The starting design was a nanobody set against a cyanobacterial (Cyanophyceae) mobile element protein, or possibly one domain of it.

Target: MLKKNWKTEELIENWTLIPSELELVNQKREANKIGFVVFLKYFQLMAHFPDYPSEIPEQVIAYISNQLNISPKTYFDYNWQGRSAKAYRVEIRILFNFKIATLEDCSTISDWLIAEIIQGRAKI

Starting nanobody: EVQLVESGGGLVQAGDSLRLSCTASGRTSSIRSTAWFRQAPGKEREFVSVIRPSGGSTDYADSVRGRFSISADSAKNTVYLQMNSLKPEDTAVYYCAVRVGFRFSRSVSESRYVHWGQGTQVTVSS

Structure prediction before any mutation:
Amino acid sequence: MLKKNWKTEELIENWTLIPSELELVNQKREANKIGFVVFLKYFQLMAHFPDYPSEIPEQVIAYISNQLNISPKTYFDYNWQGRSAKAYRVEIRILFNFKIATLEDCSTISDWLIAEIIQGRAKI
Amino acid sequence: EVQLVESGGGLVQAGDSLRLSCTASGRTSSIRSTAWFRQAPGKEREFVSVIRPSGGSTDYADSVRGRFSISADSAKNTVYLQMNSLKPEDTAVYYCAVRVGFRFSRSVSESRYVHWGQGTQVTVSS
Repeated sequence: MLKKNWKTEELIENWTLIPSELELVNQKREANKIGFVVFLKYFQLMAHFPDYPSEIPEQVIAYISNQLNISPKTYFDYNWQGRSAKAYRVEIRILFNFKIATLEDCSTISDWLIAEIIQGRAKI
Repeated sequence: EVQLVESGGGLVQAGDSLRLSCTASGRTSSIRSTAWFRQAPGKEREFVSVIRPSGGSTDYADSVRGRFSISADSAKNTVYLQMNSLKPEDTAVYYCAVRVGFRFSRSVSESRYVHWGQGTQVTVSS
């Protein structure tokens, strides 16, 4: 269950797009961008997808909306049962499966260091 | 989902020891780390200790390093916090929490921990 109230530093930590993520988001149609970001960042945090749009606090949607400079209305109009939503969930699962497999190849280097290198070099 | 139950809190005197337990149920295979946090009255919640299930690596807040020890019994899905040489400043509600998501920082941010126990009170009298 996602918490309802987020401090500013928590929003920055969990709901800010890094350059590689922004590149992925920029490839999406404007109507789909906030929905895609929600799927991406929620999955990063929760290791599964949200069941309902209302699970995401308005505070988080506003943060994402301001970050992308697009209306939060696009999120509330987004069809979670449509083709794009299904395709995005598949895309995100593949992305994280690739990152997990890469981490599993690490020998004795700390998970933080290897994960930071992979995430910091995100050209995806 | 993952459910967590803490136990082992109580009232003790300075210098005493206590062992806290955190038992996980549900989707426990999704747990990527288990951490203890504590919150004293009127203060913000602070990190105490963390353990990873694979590899068993651990870390501690500076204020408890050398006095507290975290361990796990994977067969019981239980994480323990052994608290030795307790001080009145250790008085707090102790929470266990788990991270199931992917993270890339050695710092233990509580916002990455998405399942929390209800907490157990530890009171250390002088």

Numbering runs sequentially along each chain, without an antibody scheme. All structures and binding outcomes here were computed, and none was measured.

The nanobody sat on the target through CDR3. Its Val100 and Val114 covered the target's Met46, with Ala47 and Leu45 on either side. Gly101 and Phe102 made backbone hydrogen bonds to the target's Leu45 and Gln44, and the Phe102 ring rested on Phe96. The nanobody's Phe104 and Arg106 lay against Ala115 and Trp112. Further along the loop, Ser109, Ser111 and Arg112 engaged a polar target helix bearing Glu10, Glu13 and Asn14, while the nanobody's Glu110 sat near the like-charged Glu10.

## Mutant 1: positions 103, 104 and 106

Changing arginine 103 to glycine, phenylalanine 104 to serine and arginine 106 to proline, all in CDR3, improved predicted binding. The pose shifted. Gly103 grazed the target's Gln44, Glu104 and Asp105, where the arginine had made no steady contact, while positions 104 and 106 gave up their packing on Ala115 and Trp112. These contacts hardly explain the gain, though flexible glycine and rigid proline may have helped reshape the loop. All three edits were carried forward.

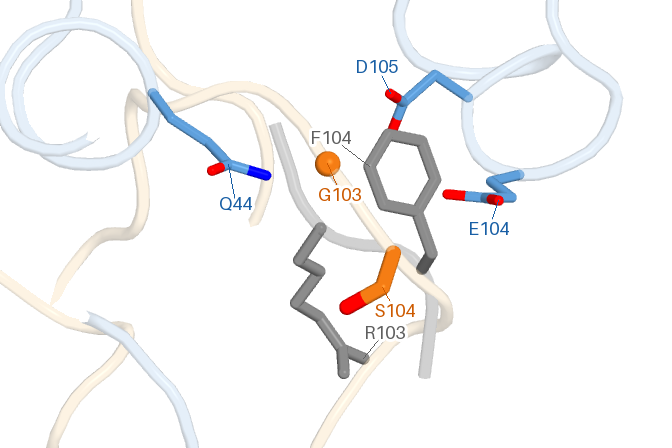
Arginine 103 to glycine and phenylalanine 104 to serine near the target's Gln44, Glu104 and Asp105, with the old binder laid onto the new pose (old side chains gray, new orange, target blue). Here and below, any dashes link polar atoms that lie close in one sampled model; the text counts only contacts that most of the models share.

## Mutant 2: positions 27, 29 and 114

With arginine 27 to leucine, serine 29 to tyrosine and valine 114 to leucine, computed binding went down sharply, and no reliable pose emerged. Neither CDR1 residue had held a steady contact. Val114 had nestled against the target's Leu45 and Met46, so the longer leucine may have fitted poorly despite being hydrophobic. The edits were dropped.

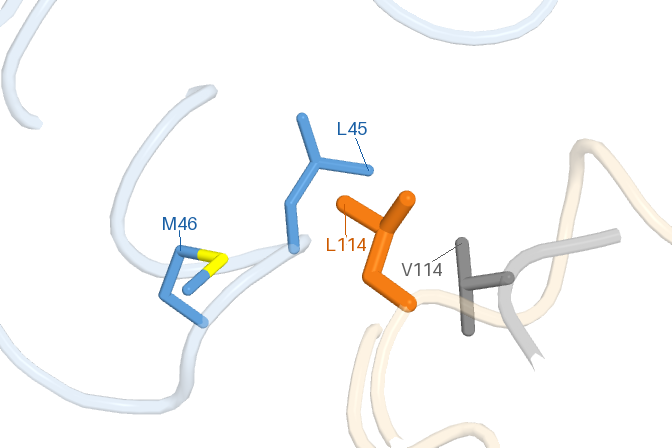
Valine 114 to leucine beside the target's Leu45 and Met46.

## Mutant 3: positions 54, 102 and 114

Serine 54 to glutamine, phenylalanine 102 to isoleucine and valine 114 to leucine were together predicted to be very damaging, leaving the complex undefined. In the best design so far, Ser54 in CDR2 hydrogen-bonded to the target's Asp111, and Phe102 lay among Phe43, Gln44, Ala47, Phe96 and Ile100. Isoleucine branches close to the backbone and might suit that pocket badly, but either companion edit could have been responsible. None was kept.

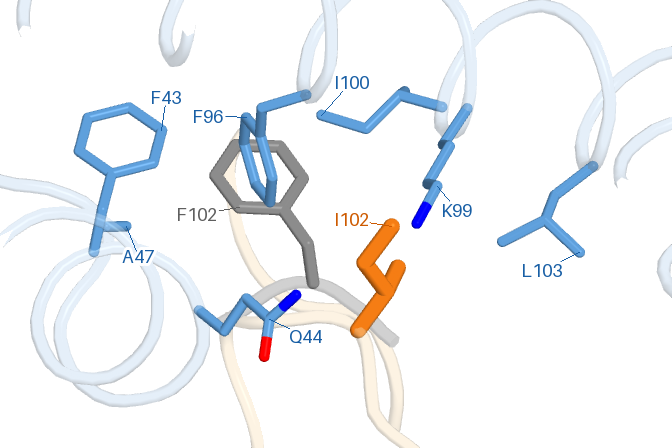
Phenylalanine 102 to isoleucine among the target's Phe43, Gln44, Ala47, Phe96 and Ile100.

## Mutant 4: positions 32, 104 and 105

Arginine 32 to asparagine, serine 104 to tyrosine and serine 105 to lysine greatly reduced predicted binding. Neither serine had made steady contact. In a shifted pose, Tyr104 lay on the target's Glu104 and Thr108, hydrogen-bonding to the latter's backbone, and Lys105 brushed Thr108 and Asp111. Position 32 lost its light touch on Thr108, and the target's Ala47 exchanged Phe102 for Val100 as a partner. The added contacts evidently did not make a better interface, and the mutant was discarded.

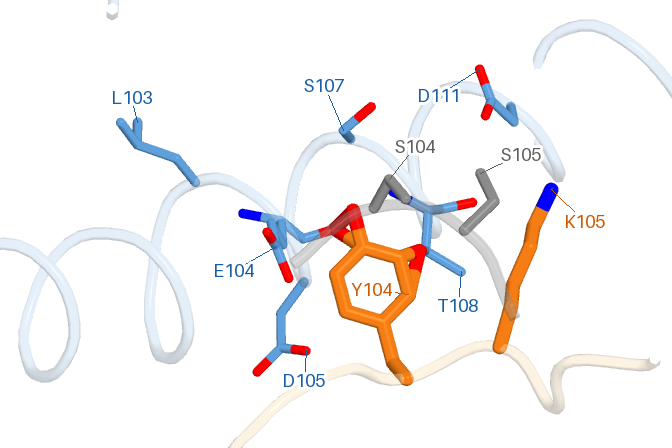
Serine 104 to tyrosine and serine 105 to lysine near the target's Glu104, Thr108 and Asp111, with the old binder laid onto the new pose.

## Mutant 5: positions 52, 101 and 106

Computed binding fell steeply with arginine 52 to leucine, glycine 101 to arginine and proline 106 to tryptophan. No convincing pose remained. Leucine could not reproduce Arg52's side-chain hydrogen bonding, and the old residue had bonded to the target's Ser107. Gly101 had skimmed Gln44, Leu45 and Ala47, where arginine may have lacked room, while Pro106 had no steady partner. These edits were set aside.

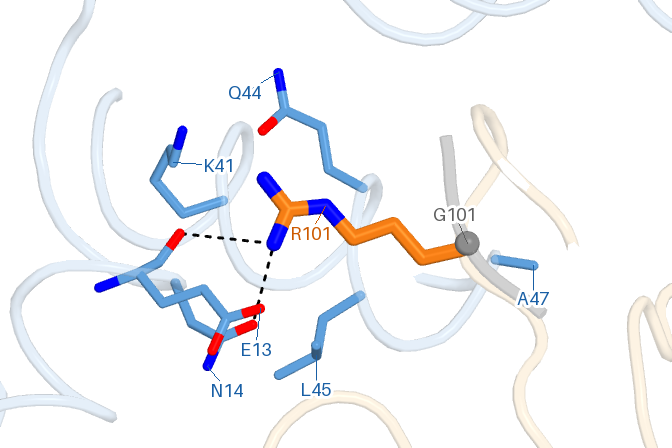
Glycine 101 to arginine near the target's Gln44, Leu45 and Ala47.

## Mutant 6: positions 53, 110 and 114

The combination of proline 53 to arginine, glutamate 110 to serine and valine 114 to tyrosine was predicted to be severely damaging and could not be placed with confidence. Pro53 had made no steady contact. Removing Glu110's charge should have eased repulsion from the target's Glu10, but any benefit was hidden, perhaps by tyrosine crowding Leu45 and Met46. The best design so far stood.

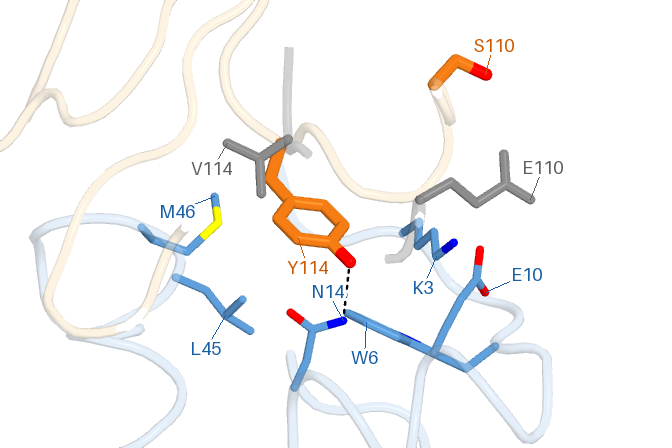
Valine 114 to tyrosine and glutamate 110 to serine, with the target's Glu10, Leu45 and Met46.

## Mutant 7: positions 53, 100 and 114

Proline 53 to tryptophan, valine 100 to arginine and valine 114 to phenylalanine sent computed binding far down, with no dependable pose. Both valines had touched the target's Met46, and Val114 also Leu45. A long charged side chain and an aromatic ring were plausibly poor matches for that hydrophobic patch, although bulk at position 53 could also have mattered. Nothing was retained.

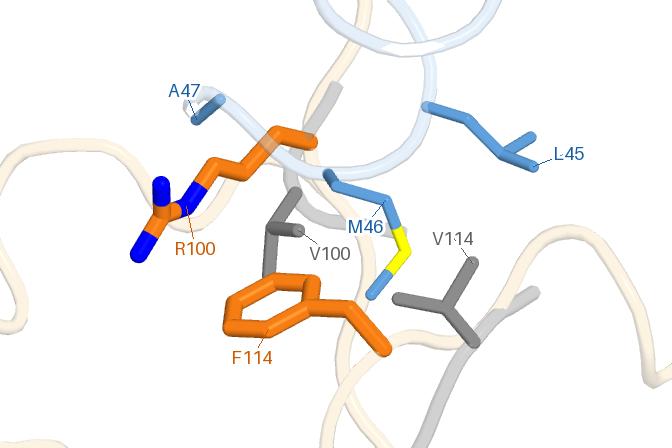
Valine 100 to arginine and valine 114 to phenylalanine at the target's Leu45, Met46 and Ala47.

## Mutant 8: positions 100, 104 and 112

Predicted binding was heavily reduced by valine 100 to tyrosine, serine 104 to lysine and arginine 112 to tyrosine. The pose became uncertain. Ser104 had lacked a steady partner, but Val100 had covered the target's Met46 and Arg112 had hydrogen-bonded to the backbone of Glu13. The tyrosines may have overfilled the first site and removed a useful positive charge from the second. The mutant was dropped.

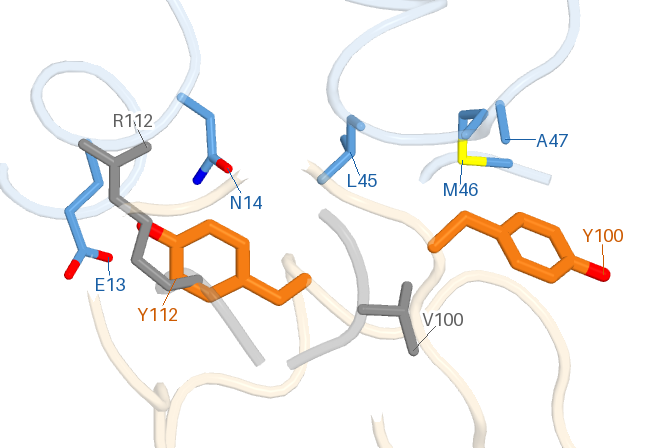
Arginine 112 to tyrosine and valine 100 to tyrosine, with the target's Glu13, Asn14 and Met46.

## Mutant 9: positions 54, 107 and 114

For serine 54 to leucine, serine 107 to alanine and valine 114 to alanine, computed binding went down markedly, without a trustworthy pose. The nanobody's Ser107 had no steady contact to lose. Leucine, however, lacked the hydroxyl with which Ser54 could bond to the target's Asp111, and alanine probably covered less of Leu45 and Met46 than valine had. These edits went no further.

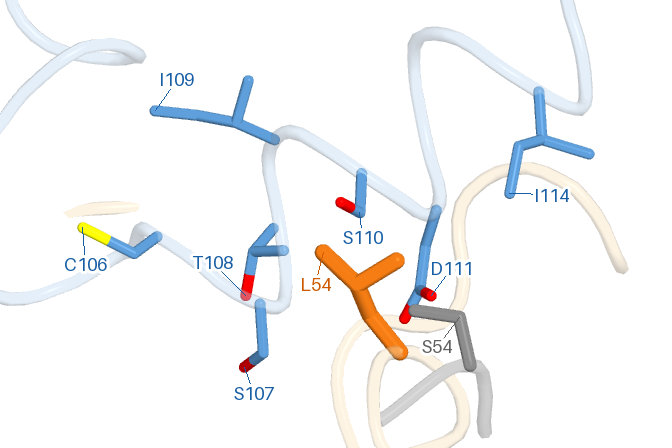
Serine 54 to leucine near the target's Ser107, Thr108 and Asp111, with the mutant laid onto the earlier design's pose.

## Mutant 10: positions 32, 109 and 111

Arginine 32 to glutamate, serine 109 to glutamine and serine 111 to glycine were predicted to be highly damaging, and no clear pose was found. Ser109 had hydrogen-bonded to the target's Glu13, while Ser111 had rested on Glu10 and bonded to Glu13 and Asn14. Lengthening one serine and deleting the other's side chain probably disturbed this network. The charge reversal affected a residue that had only grazed Thr108. All three were discarded.

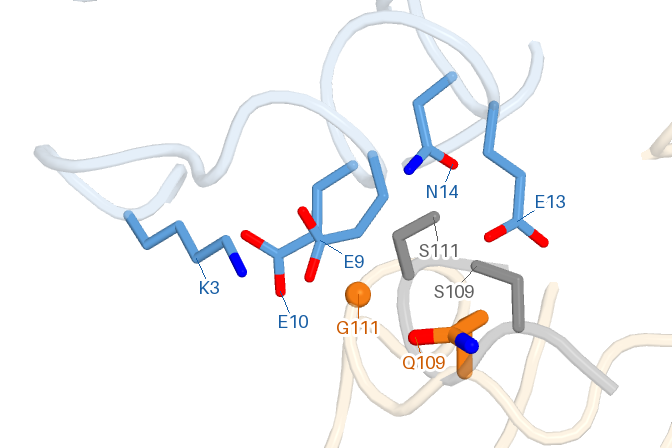
Serine 111 to glycine and serine 109 to glutamine against the target's Glu10, Glu13 and Asn14.

## Mutant 11: positions 30, 53 and 102

With serine 30 to asparagine, proline 53 to asparagine and phenylalanine 102 to leucine, computed binding went up substantially. Positions 30 and 53 made no steady contact before or after. Leu102 kept the backbone hydrogen bond to the target's Gln44 and the packing on Gln44, Phe96 and Ile100, trading Phe43 and Ala47 for Lys99.

As the pose shifted, the nanobody's Arg32 reached Ile100, Ser54 settled on Glu104 and bonded to Asp105, and Glu110 no longer sat near Glu10. The smaller leucine may have allowed better seating, or losing the proline may have freed CDR2, but their effects could not be separated. This became the best design so far.

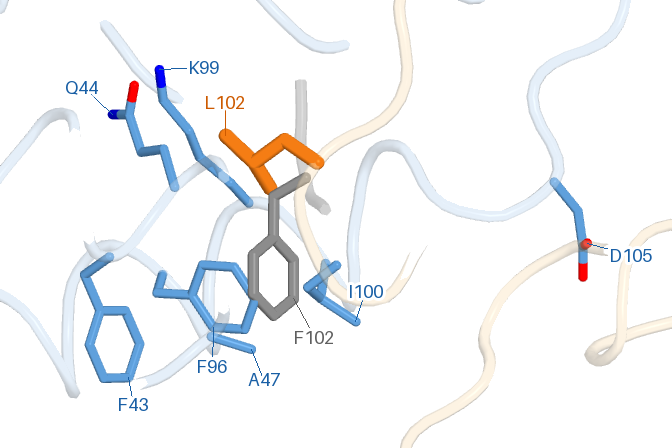
Phenylalanine 102 to leucine among the target's Gln44, Phe96, Lys99 and Ile100.

## Mutant 12: positions 54, 104 and 109

Serine 54 to proline, serine 104 to threonine and serine 109 to threonine strongly reduced predicted binding. Pro54 still touched the target's Glu104 but lost the hydrogen bond to Asp105. Thr104 lay on Ile18, whereas the serine had brushed Glu13 and Trp112, and Thr109 stayed on Glu13. The shifted pose also broke the nanobody's Arg99 salt bridge to Glu104, and its packing of Arg32 on Ile100 and Leu102 on Gln44. Those losses probably outweighed the new contact, and the edits were not kept.

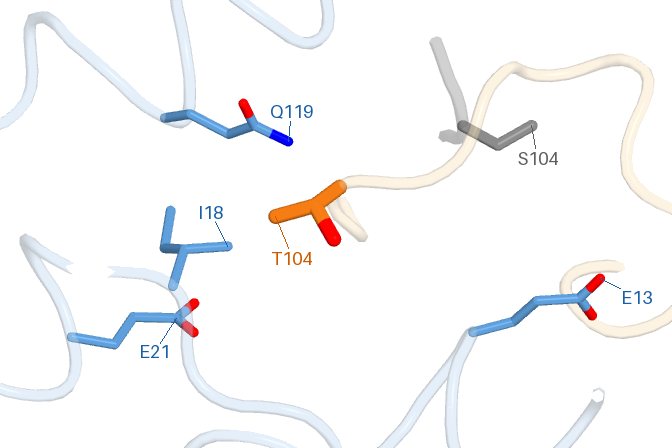
Serine 104 to threonine near the target's Glu13 and Ile18, with the old binder laid onto the new pose.

## Mutant 13: positions 104, 105 and 112

Computed binding dropped a long way with serine 104 to phenylalanine, serine 105 to glycine and arginine 112 to glutamate, and the pose was unresolved. Arg112 had formed a salt bridge with the target's Glu13 and hydrogen-bonded to its backbone and to Asn14, so glutamate likely turned attraction into repulsion. Glycine also removed the side chain lying on Trp112, and phenylalanine restored bulk where serine had touched only lightly. The mutant was set aside.

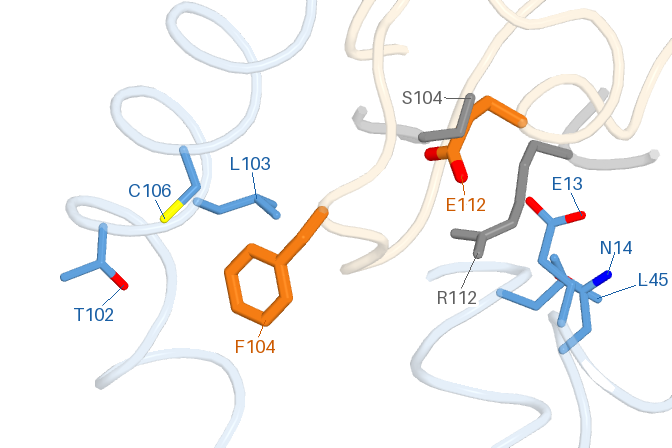
Arginine 112 to glutamate and serine 104 to phenylalanine, with the target's Glu13 and Asn14.

## Mutant 14: positions 53, 102 and 112

Asparagine 53 to tryptophan, leucine 102 to phenylalanine and arginine 112 to leucine were predicted to be very damaging, yielding no credible pose. Asn53 had no steady partner. Leucine at 112 could offer the target's Glu13 and Asn14 neither charge nor side-chain hydrogen bonds. Phenylalanine had occupied the Phe96 pocket in earlier designs, so this result did not single it out. The edits were dropped.

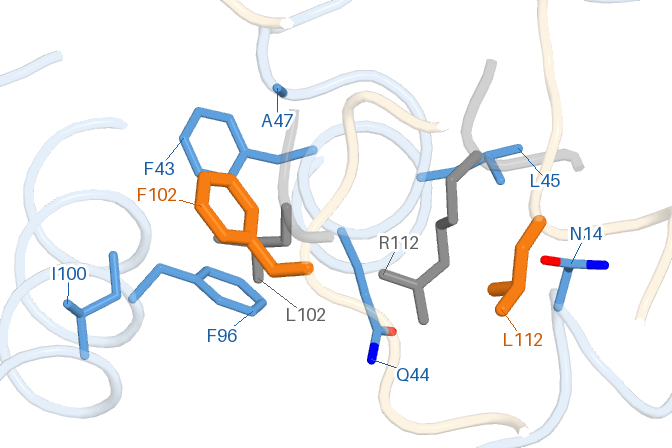
Leucine 102 to phenylalanine and arginine 112 to leucine, with the target's Asn14, Gln44, Phe96 and Ile100.

## Mutant 15: positions 54, 99 and 109

Predicted binding was much reduced by serine 54 to alanine, arginine 99 to asparagine and serine 109 to arginine, with no reliable placement. The first two edits removed the hydroxyl facing the target's Asp105 and the charge paired with Glu104, plausibly loosening the hold on that acidic loop. Arginine at 109 could complement Glu13 but may have been too large where serine had sat. None was carried forward.

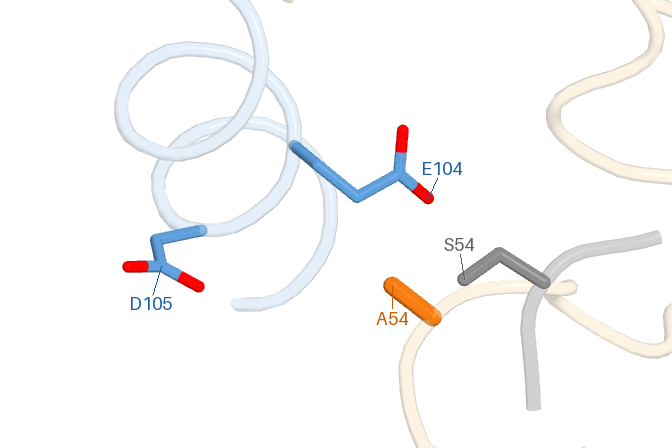
Serine 54 to alanine beside the target's Glu104 and Asp105.

## What this target wants

The best design overall was mutant 11, which included the edits of mutant 1. Its predicted binding was greatly improved over the start, with a moderately confident interface.

Final nanobody: EVQLVESGGGLVQAGDSLRLSCTASGRTSNIRSTAWFRQAPGKEREFVSVIRNSGGSTDYADSVRGRFSISADSAKNTVYLQMNSLKPEDTAVYYCAVRVGLGSSPSVSESRYVHWGQGTQVTVSS

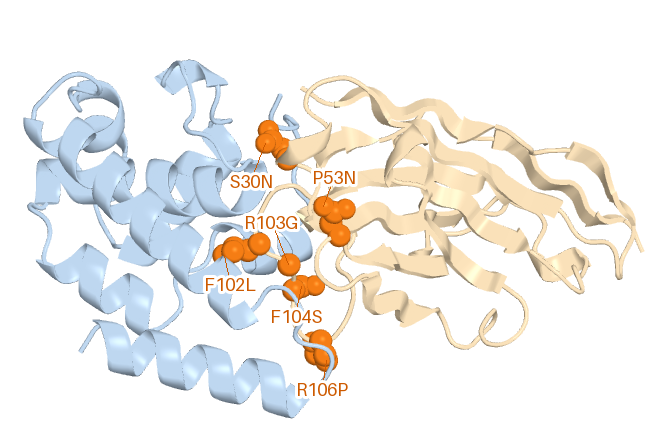
The whole final complex, with the target pale blue, the nanobody pale orange and side chains that differ from the start as orange spheres.

Because edits always came in groups, individual preferences remained inferences. The predictions favored compact hydrophobic side chains at the centre: the nanobody's Val100 and Val114 over the target's Leu45, Met46 and Ala47, and Leu102 against Phe96, Lys99 and Ile100, with its backbone bonded to Gln44. Ser105 and Pro106 added packing on Trp112 and Ile109.

At the acidic flanks, they favored arginines and small hydrogen-bonding residues. The nanobody's Arg112, Ser109 and Ser111 met the helix carrying Glu10, Glu13 and Asn14, while Arg32, Arg99 and Ser54 gathered around the target's Glu104 and Asp105.

The predictions argued against resizing either valine, removing those arginines' charges, replacing Ser54, or adding bulk at nanobody positions 101, 104 and 109, since every mutant carrying such an edit had much weaker computed binding.